The target is a DUF5615 domain-containing protein from Bacteroidota.

Target sequence: MIALLFDENIHNGIIRAIRLRNPEIDILRVQDTLLKGKPDEAVLEYALQNRRVLITHDLNSIPPLLTHMHSQGKEHHGVVFVPTSLPIGQVIDDLILFAITGEPEDLKNQALYLPL

Starting antibody Fv, numbered sequentially along its heavy (H:) and light (L:) chains: VH: QVQLVQSGAEVKKPGSSVKVSCKASGGSISSFIASWVRQAPGQGLEWMGWIFPKIGLENYAQKFQGRVIITADESSNTAYMELNSLKSEDTAVYYCAKSTRLRGTGLGISLFFAMEIWGQGTMVTVSS VL: DIVLTQTPLSLPVSLGDQASISCRSSQSVDDGPGFNRLHWYLQKPGQSPKLLIYKASNRASGVPDRFSGSGSGTDFTLKISRVEAEDLGVYFCSQVGHRFQSTFGAGTKLELK

A model of the two together, with the target as the first chain:
């Protein structure tokens, strides 16, 4: 099972729905940590240390950051990109399926785009 | 290990429905993806859909959307496939299978599943 | 939908021959190293299908090393180095797509000459 770290921009309704349907999924929000307001690189470093996969809408700034980190030999624990155009019900279903069926290391140093 | 045992052969008339059962042993039906595949006589394999009872998700092949209903009963440890509005073209062996997470080491994503454990098949004959 | 095209549809062999079966997909099923979504099944006469090769090149448990899979992108191959009588049957390639939707090739019947 994969532990999730939700970026500040992810709609709270998604998080609430996942918690209602599958409370066993380990969810943390960036805004509920000491990372509130921190740069994306600090968020990715925290996720690596805590073996969490970052869930984000930021398809513009995070991909270049991952490329830059890779060029410096820096690791991350995985990123899931959620397009804002996806219906909220599909996002909820896909994230539950991803978290339940995945293993903690499956997405290390990789990116995944929804839909699954 | 998980084993899958299916219900017996059925003969049906056009326009009727069939409900095939798939009982799991050695594991819980709710803990894995149960897939349904059919094979018409002398033909290839055709995926129909799956259910994952633990998370309440299912998915159907477009061809069967609206005619197939896949369910599971945790108390009997059994999955079901119901096919409605039967036609002669629905004459086939119907299989259930456990879809196993593909363990990817390093670069693999375990979201890609193979059907590793299969039931014995259920022959459904649709004739007038 | 992704279409898988297998060639040949029938492959007559003598025991001890090498055999080669092709599977071509209408779209890439190779999402990068280690992400091949293509599998091979063997259905022996009167039996349920059995998983043979997963993720293009990995043998399932108990599968002899005379079986090998290869390929990437859209072009995949199953090879049998020395055909034995127990290898006769129908070989299917399969892919797993979005939301675990599966499709199968039409099959290749490996049969004695």
């Amino acid at each position: 099972m994969i532990a999730l770290l939700f970026d500040e921009n992810i709609h709270n309704g998604i998080i609430r729905a996942i918690r209602l349907r599958n409370p066993e999924i380990d969810i943390l929000r960036v805004q509920d940590t000491l990372l509130k307001g921190k740069p994306d690189e600090a968020v990715l470093e925290y996720a690596l240390q805590n073996r969490r996969v970052l869930i984000t809408h930021d398809l513009n700034s995070i991909p270049p950051l991952l490329t830059h980190m890779h060029s410096q030999g820096k690791e991350h624990h995985g990123v899931v990109f959620v397009p804002t155009s996806l219906p909220i019900g599909q996002v909820i279903d896909d994230l539950i399926l991803f978290a339940i069926t995945g293993e903690p290391e499956d997405l290390k140093n990789q990116a995944l785009y929804l839909p699954l | 290990q998980v084993q899958l045992v299916q219900s017996g052969a059925e003969v049906k008339k056009p326009g009727s429905s069939v409900k095939v059962s798939c009982k799991a042993s050695g594991g819980s039906i709710s803990s894995f993806i149960a897939s349904w595949v059919r094979q018409a006589p002398g033909q290839g394999l055709e995926w129909m859909g799956w259910i994952f009872p633990k998370i309440g998700l299912e998915n159907y092949a477009q061809k069967f959307q609206g005619r197939v209903i896949i369910t599971a009963d945790e108390s009997s440890n059994t999955a079901y496939m119901e096919l409605n509005s039967l036609k002669s073209e629905d004459t086939a062996v119907y299989y259930c299978a456990k879809s196993t997470r593909l363990r990817g080491t390093g670069l693999g994503i375990s979201l890609f599943f193979a059907m590793e454990i299969w039931g014995q098949g259920t022959m459904v004959t649709v004739s007038s | 939908d992704i279409v898988l095209t297998q060639t040949p549809l029938s492959l007559p062999v003598s025991l001890g021959d090498q055999a080669s079966i092709s599977c071509r997909s209408s779209q890439s099923v190779d999402d990068g190293p280690g992400f091949n979504r293509l599998h091979w099944y063997l259905q022996k006469p009167g039996q349920s299908p059995k998983l043979l090769i997963y993720k293009a090149s990995n043998r399932a448990s108990g599968v002899p090393d005379r079986f090998s899979g290869s390929g990437s992108g859209t072009d995949f191959t199953l090879k049998i180095s020395r055909v034995e009588a127990e290898d006769l049957g129908v070989y299917f390639c399969s892919q797993v797509g979005h939301r675990f939707q599966s499709t199968f090739g039409a099959g290749t019947k490996l049969e004695l000459k």

Every structure and outcome here is a computed prediction, and no binding was measured.

## Step 1: H:F52L/L57I

In the starting design, our initial reference, CDR-H2 residue H:F52 rests against target L97, I100 and T101, and H:L57 against target D93. What does H:F52L/L57I do?

Result: The pair is predicted to diminish binding and is dropped. The variant cannot be placed reliably on the target. Losing a broad ring against the target helix may be the cause, but the two edits cannot be separated here.

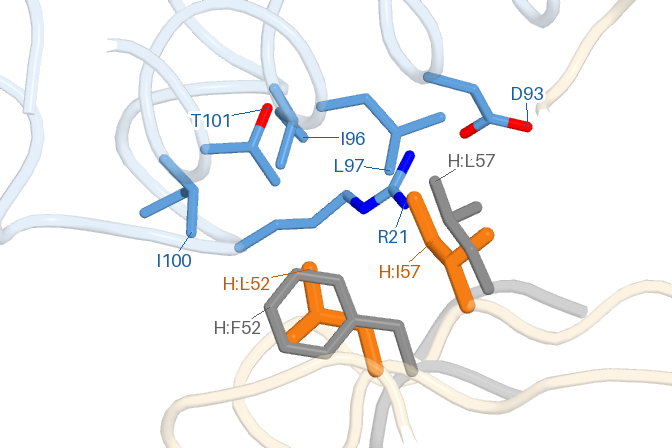
H:F52L/L57I near target D93, L97, I100 and T101, with old side chains in gray, new ones in orange and target residues in blue. Only one of the repeated predictions is pictured each time, with dashes for its possible hydrogen bonds; the text counts only contacts that most of the models share.

## Step 2: H:I109R/L111W

In CDR-H3, H:I109 touches target L107, and H:L111 touches target F98. How does H:I109R/L111W compare?

Result: Computed binding goes up, and this becomes the reference. H:W111 spreads across target I2, F98, G102, D106, L112 and L116 and hydrogen-bonds to T101, while H:R109 only grazes target A111 and L112. L:F100 also gains contact with target L116. The large indole probably fills a mostly hydrophobic patch better than leucine, although the arginine may contribute.

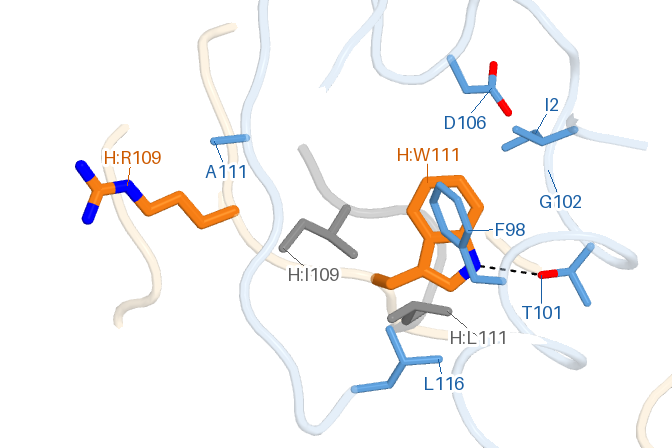
H:I109R/L111W near target F98, T101, A111 and L116, with the old binder laid onto the new pose.

## Step 3: H:L57H/W111I

H:L57 lies against target D93, while H:W111 covers the patch around target F98 and bonds to T101. What follows from H:L57H/W111I?

Result: The calculation strongly disfavors the pair, so the reference stands. No dependable binding pose emerges. Isoleucine lacks the indole's breadth and hydrogen-bond donor, a plausible cause, but the more polar histidine could also matter.

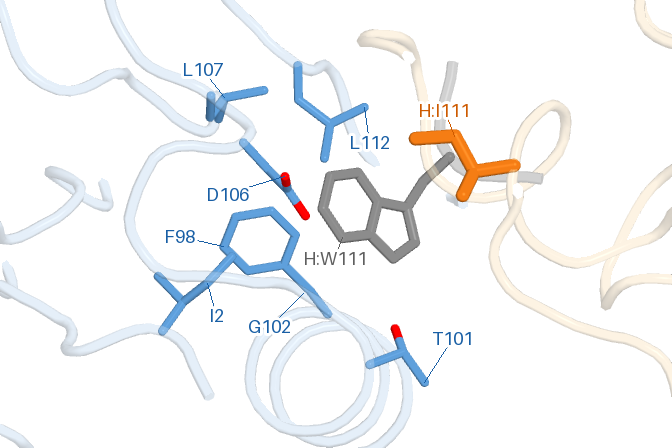
H:W111I near target F98, T101 and L112, with the variant laid onto the earlier design's pose.

## Step 4: H:W111V

H:W111 reaches from target F98 to L112 and L116. What happens with H:W111V alone?

Result: The variant is a poorer predicted binder and is discarded. Valine merely brushes target T101. The salt bridge from H:R103 to target D106 and the contact from L:F100 to target L116 also disappear, though some packing appears elsewhere. This single edit suggests that a hydrophobic side chain is not enough here without size.

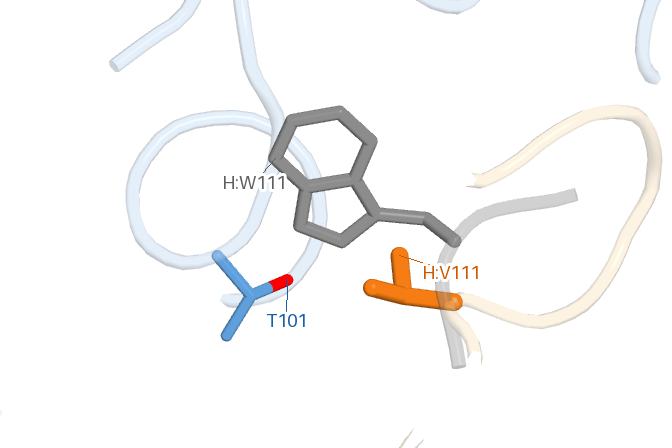
H:W111V beside target T101, with the old binder laid onto the new pose.

## Step 5: H:I55A

H:I55 in CDR-H2 packs against target I96, L97 and I100, and its backbone hydrogen-bonds to target R21. What is the effect of H:I55A?

Result: The edit is predicted to boost binding and joins the reference. Alanine gives up the packing but keeps the backbone bond. H:K54 gains a backbone bond to target N22 and H:L57 reaches target L97, while L:R99 loses its backbone bond to target L116. The smaller side chain may let CDR-H2 settle more comfortably against the target.

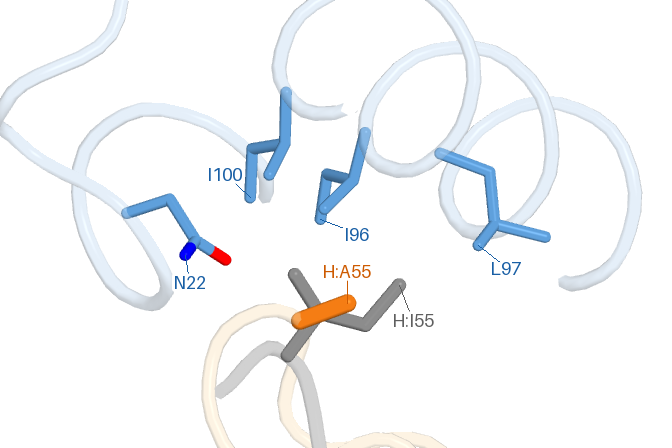
H:I55A beside target N22, I96, L97 and I100.

## Step 6: H:K54I

H:K54 leans on target I100 and bonds through its backbone to target N22. How does H:K54I fare?

Result: Computed binding goes down, so lysine stays. Isoleucine keeps both interactions, leaving the contacts unable to explain the drop. Lysine's charge may suit the nearby target E24, but that is conjecture.

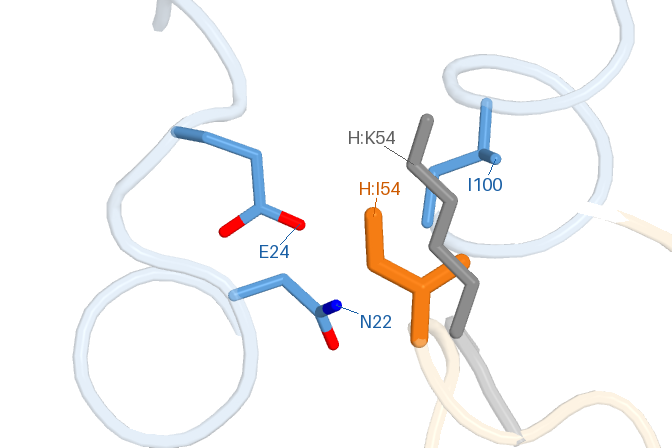
H:K54I near target N22, E24 and I100.

## Step 7: H:L107E/W111F

H:L107 in CDR-H3 skims target Q110, and H:W111 spans the target F98 patch. What comes of H:L107E/W111F?

Result: The combination is computed to be unfavorable and is not kept. The glutamate finds no lasting partner. Phenylalanine packs against target F98, T101, G102 and L112, but loses I2, D106, L116 and the hydrogen bond. L:R99 regains its backbone bond to target L116. The smaller ring, which has no donor, is a likely cause, though the added charge is not ruled out.

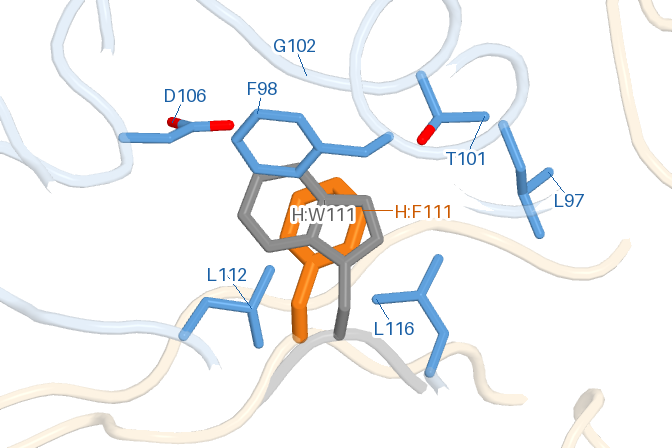
H:W111F among target F98, T101, G102, L112 and L116.

## Step 8: H:G56A/R101I

H:G56 lightly touches target R21. In CDR-H3, H:R101 hydrogen-bonds to the backbone of target T101 and forms a salt bridge with target D106. What does H:G56A/R101I change?

Result: Predicted binding falls sharply, and the reference is unchanged. Alanine still just skims target R21, while isoleucine packs on target T101 without either polar interaction. H:W111 loses its bond to that threonine, and H:F113 loses contact with it. Arginine probably anchors CDR-H3 at this acidic edge, although replacing glycine could also strain CDR-H2.

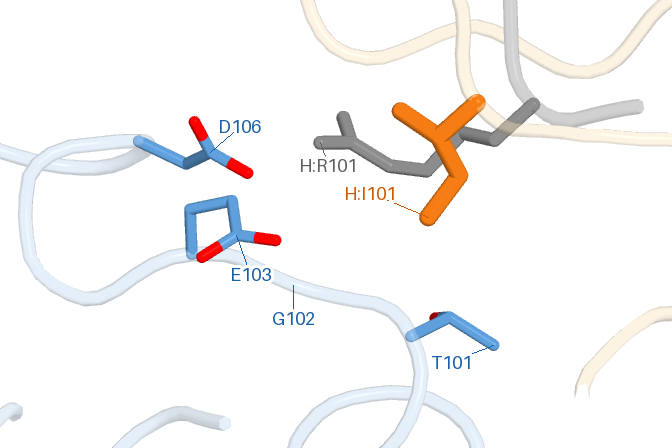
H:R101I near target T101, E103 and D106.

## Step 9: H:I33M/L57I

H:I33 in CDR-H1 has no persistent target contact, and H:L57 sits against target D93 and L97. What about H:I33M/L57I?

Result: The calculation favors this pair, making it the new reference. Methionine stays off the target, isoleucine keeps leucine's partners, and H:W111 stops packing against target D106. These contacts do not account for the gain. Since H:L57I is tolerated here, H:F52L becomes the likelier cause of the loss in step 1, albeit in a different background.

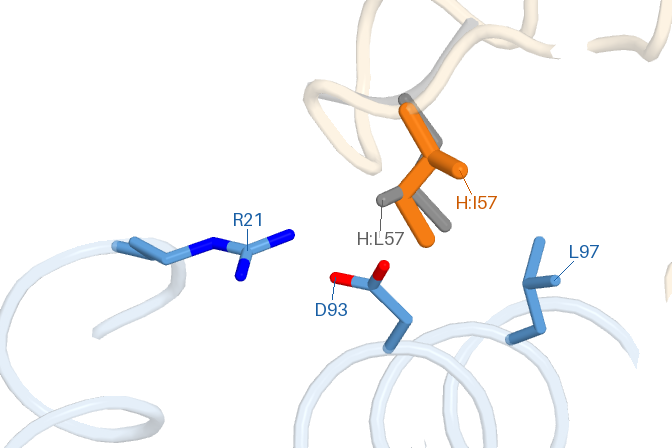
H:L57I beside target R21, D93 and L97.

## Step 10: H:T105K/E116D

Neither H:T105 nor H:E116, both in CDR-H3, touches the target consistently. Does H:T105K/E116D make a difference?

Result: Computed binding is essentially unchanged, and neither edit is kept. Both new side chains also lack stable target contacts, so the added positive charge and shortened acid apparently have little to act on.

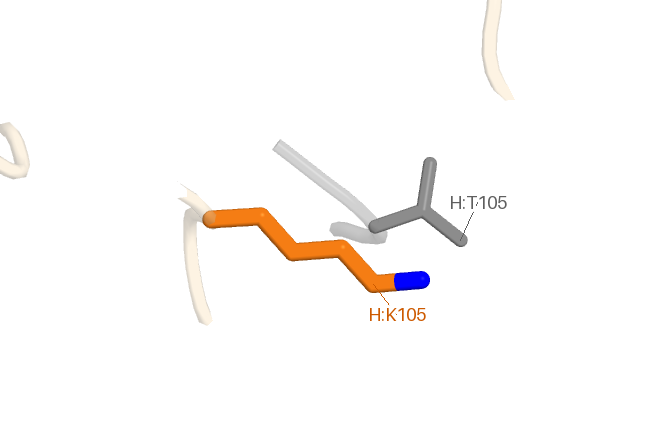
H:T105K, with the old binder laid onto the new pose and no target residue close enough to draw.

## Step 11: H:W50Y

H:W50 in CDR-H2 makes only glancing contact with target L97. How does H:W50Y compare?

Result: The variant is about as good a predicted binder, and the reference keeps tryptophan. Tyrosine has no regular target contact. H:F113 picks up target L97 and L:R99 picks up target Q90, while H:I57 loses target L97 and L:F100 loses target L116. These exchanges may roughly cancel.

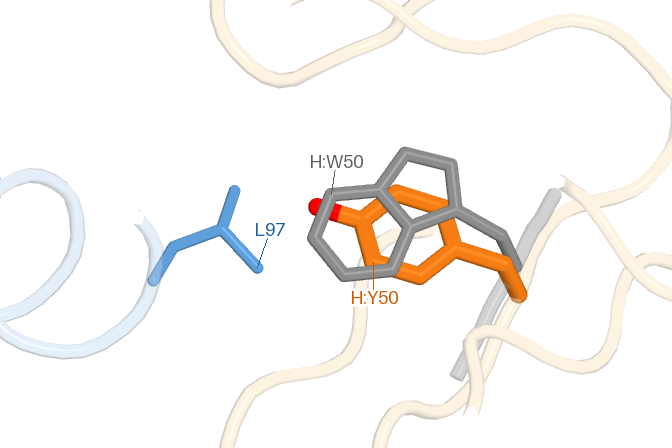
H:W50Y near target L97.

## Step 12: H:T105K

H:T105 has no steady partner on the target. What does H:T105K do by itself?

Result: The calculation is indifferent, so threonine remains. Lysine finds no partner either, which makes it unlikely that step 10 concealed two opposing effects.

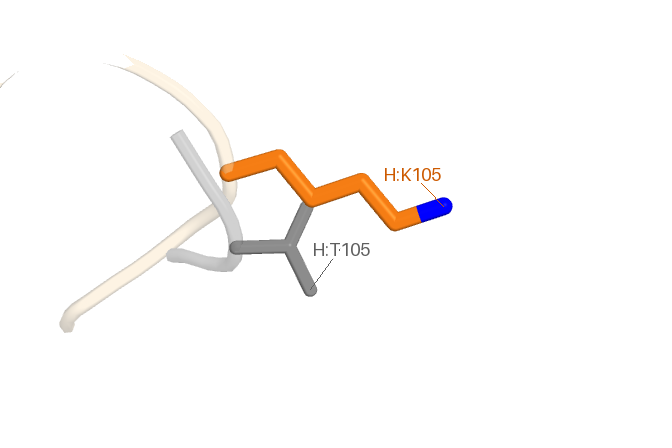
H:T105K, with no target residue near enough to be drawn.

## Step 13: H:I57Y/W111G

H:I57 contacts target D93 and L97. H:W111 packs against target I2, F98, G102, L112 and L116 and bonds to T101. What happens with H:I57Y/W111G?

Result: The pair is predicted to diminish binding greatly and is set aside. The pose shifts, with tyrosine bonding to target N22 and packing against I96 and I100, while glycine scarcely reaches target L112. H:F52 loses target L97, and H:K54 loses target N22 and I100. Removing the indole probably takes away an anchor, and the bulky tyrosine may also displace CDR-H2.

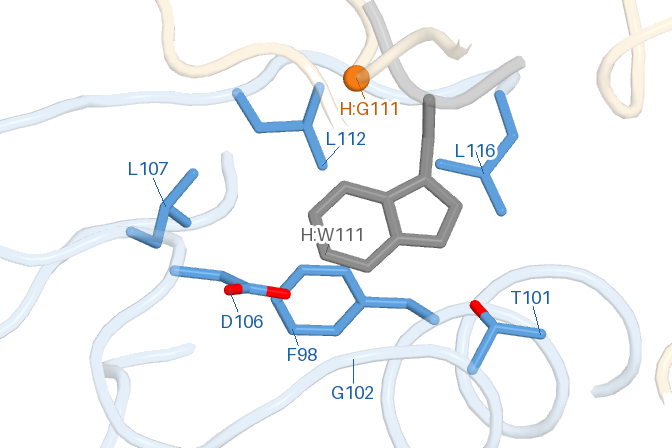
H:W111G near target F98, T101, L112 and L116.

## Step 14: H:A55I/W111F

H:A55 bonds to target R21 through its backbone, and H:W111 occupies the target F98 patch. How does H:A55I/W111F fare?

Result: This is a much poorer predicted binder, and the reference holds. Isoleucine again packs against target I96, L97 and I100, while H:F52 loses target I100. Phenylalanine touches target L97, F98, L112 and L116 but cannot bond to T101. In light of steps 5 and 7, crowding in CDR-H2 may compound the loss of the indole.

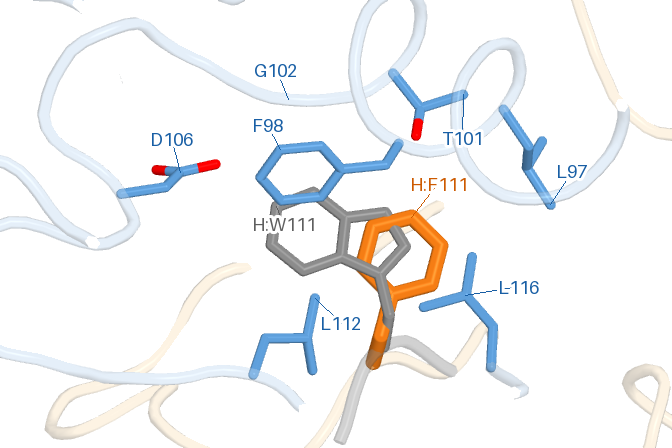
H:W111F beside target L97, F98, T101, L112 and L116.

## Step 15: H:W111F and L:H98N

H:W111 covers the target F98 patch. In CDR-L3, L:H98 rests on target P115 and hydrogen-bonds to the backbone of L116, the target's terminal residue. What follows from H:W111F with L:H98N?

Result: The edits are disfavored by the calculation and left out. Phenylalanine retains only target F98 and L116, and asparagine just grazes target Q90 and L116. Each position loses packing and a hydrogen bond, so either could be responsible.

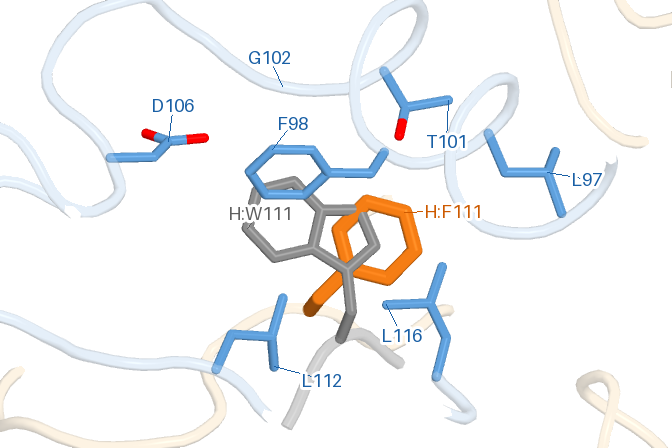
H:W111F near target F98, T101 and L116.

## Step 16: H:I57Y/W111D

H:I57 lies on target D93 and L97, and H:W111 on the patch around target F98 and L112. What is the effect of H:I57Y/W111D?

Result: Computed binding goes down steeply, and both edits are dropped. Tyrosine bonds to target R21 and packs against I96 and L97, but H:K54 and H:A55 lose their backbone bonds to the target. Aspartate hardly touches target F98 and L112. A short acid seems ill suited to a hydrophobic patch bordered by target D106, and tyrosine may again disturb CDR-H2.

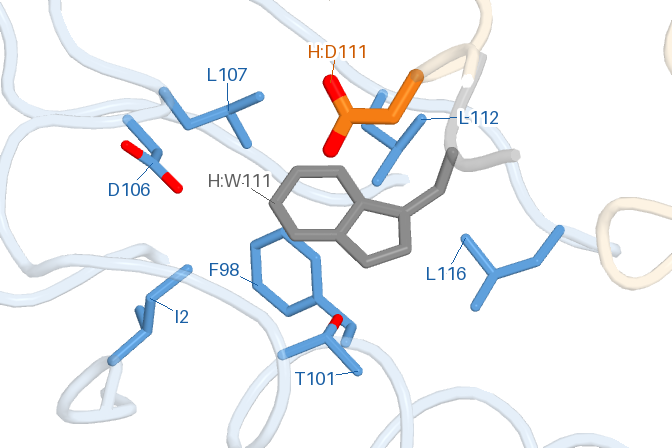
H:W111D near target F98, D106 and L112.

## Step 17: H:F52Y/L107S

H:F52 packs against target L97, I100 and T101, while H:L107 brushes target Q110. What does H:F52Y/L107S do?

Result: Predicted binding stays about level, so the reference is retained. Both new residues keep the old contacts, and H:W111 regains target D106. Preserving the ring at H:52 apparently preserves its fit, and H:107 seems peripheral.

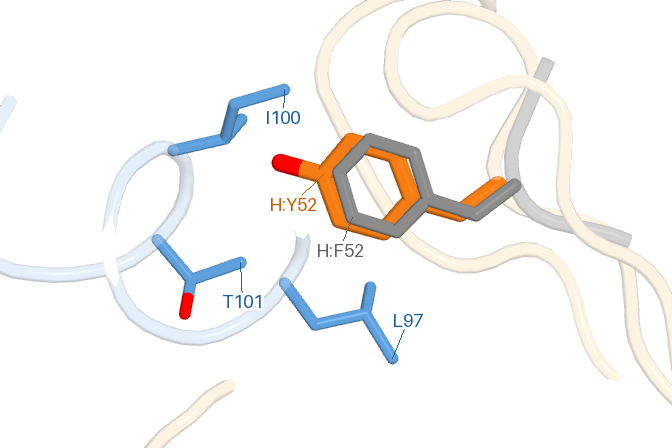
H:F52Y against target L97, I100 and T101.

## What this target wants

The best design comes from step 9 and carries H:I33M/I55A/L57I/I109R/L111W. It is a far better predicted binder than the start, with a confidently modelled interface.

Final sequence: VH: QVQLVQSGAEVKKPGSSVKVSCKASGGSISSFMASWVRQAPGQGLEWMGWIFPKAGIENYAQKFQGRVIITADESSNTAYMELNSLKSEDTAVYYCAKSTRLRGTGLGRSWFFAMEIWGQGTMVTVSS VL: DIVLTQTPLSLPVSLGDQASISCRSSQSVDDGPGFNRLHWYLQKPGQSPKLLIYKASNRASGVPDRFSGSGSGTDFTLKISRVEAEDLGVYFCSQVGHRFQSTFGAGTKLELK

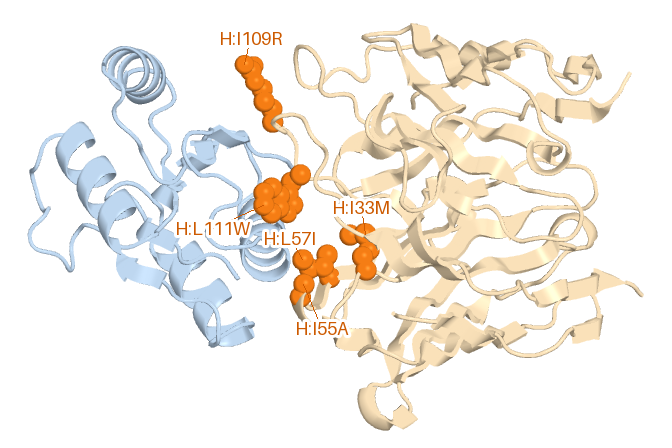
The final complex, with the target in pale blue, the binder in pale orange and side chains that differ from the start as orange spheres.

Above all, the predictions favor tryptophan at H:111, covering target I2, F98, G102, L112 and L116 while bonding to T101. Every variant replacing it fares worse, though only valine is tested alone. At the neighboring acidic edge, the favored design uses H:R101 and H:R103 to form salt bridges with target D106.

Along the target helix bearing D93, L97, I100 and T101, the calculations favor an aromatic ring at H:52, lysine at H:54, a small alanine at H:55 and an aliphatic side chain at H:57. The light chain completes the modelled interface, with L:H98 holding target P115 and L116, L:R99 pairing with target D93, and L:F100 packing against target L97 and L116. Only L:H98 among these is edited, and never alone.

The predictions argue against smaller or acidic residues at H:111 and against isoleucine at H:54 or H:55. Replacing H:R101 or putting histidine or tyrosine at H:57 also looks risky, on evidence from paired edits only. Extra contacts need not improve predicted binding, and here they seem useful only when the neighboring loop keeps its fit.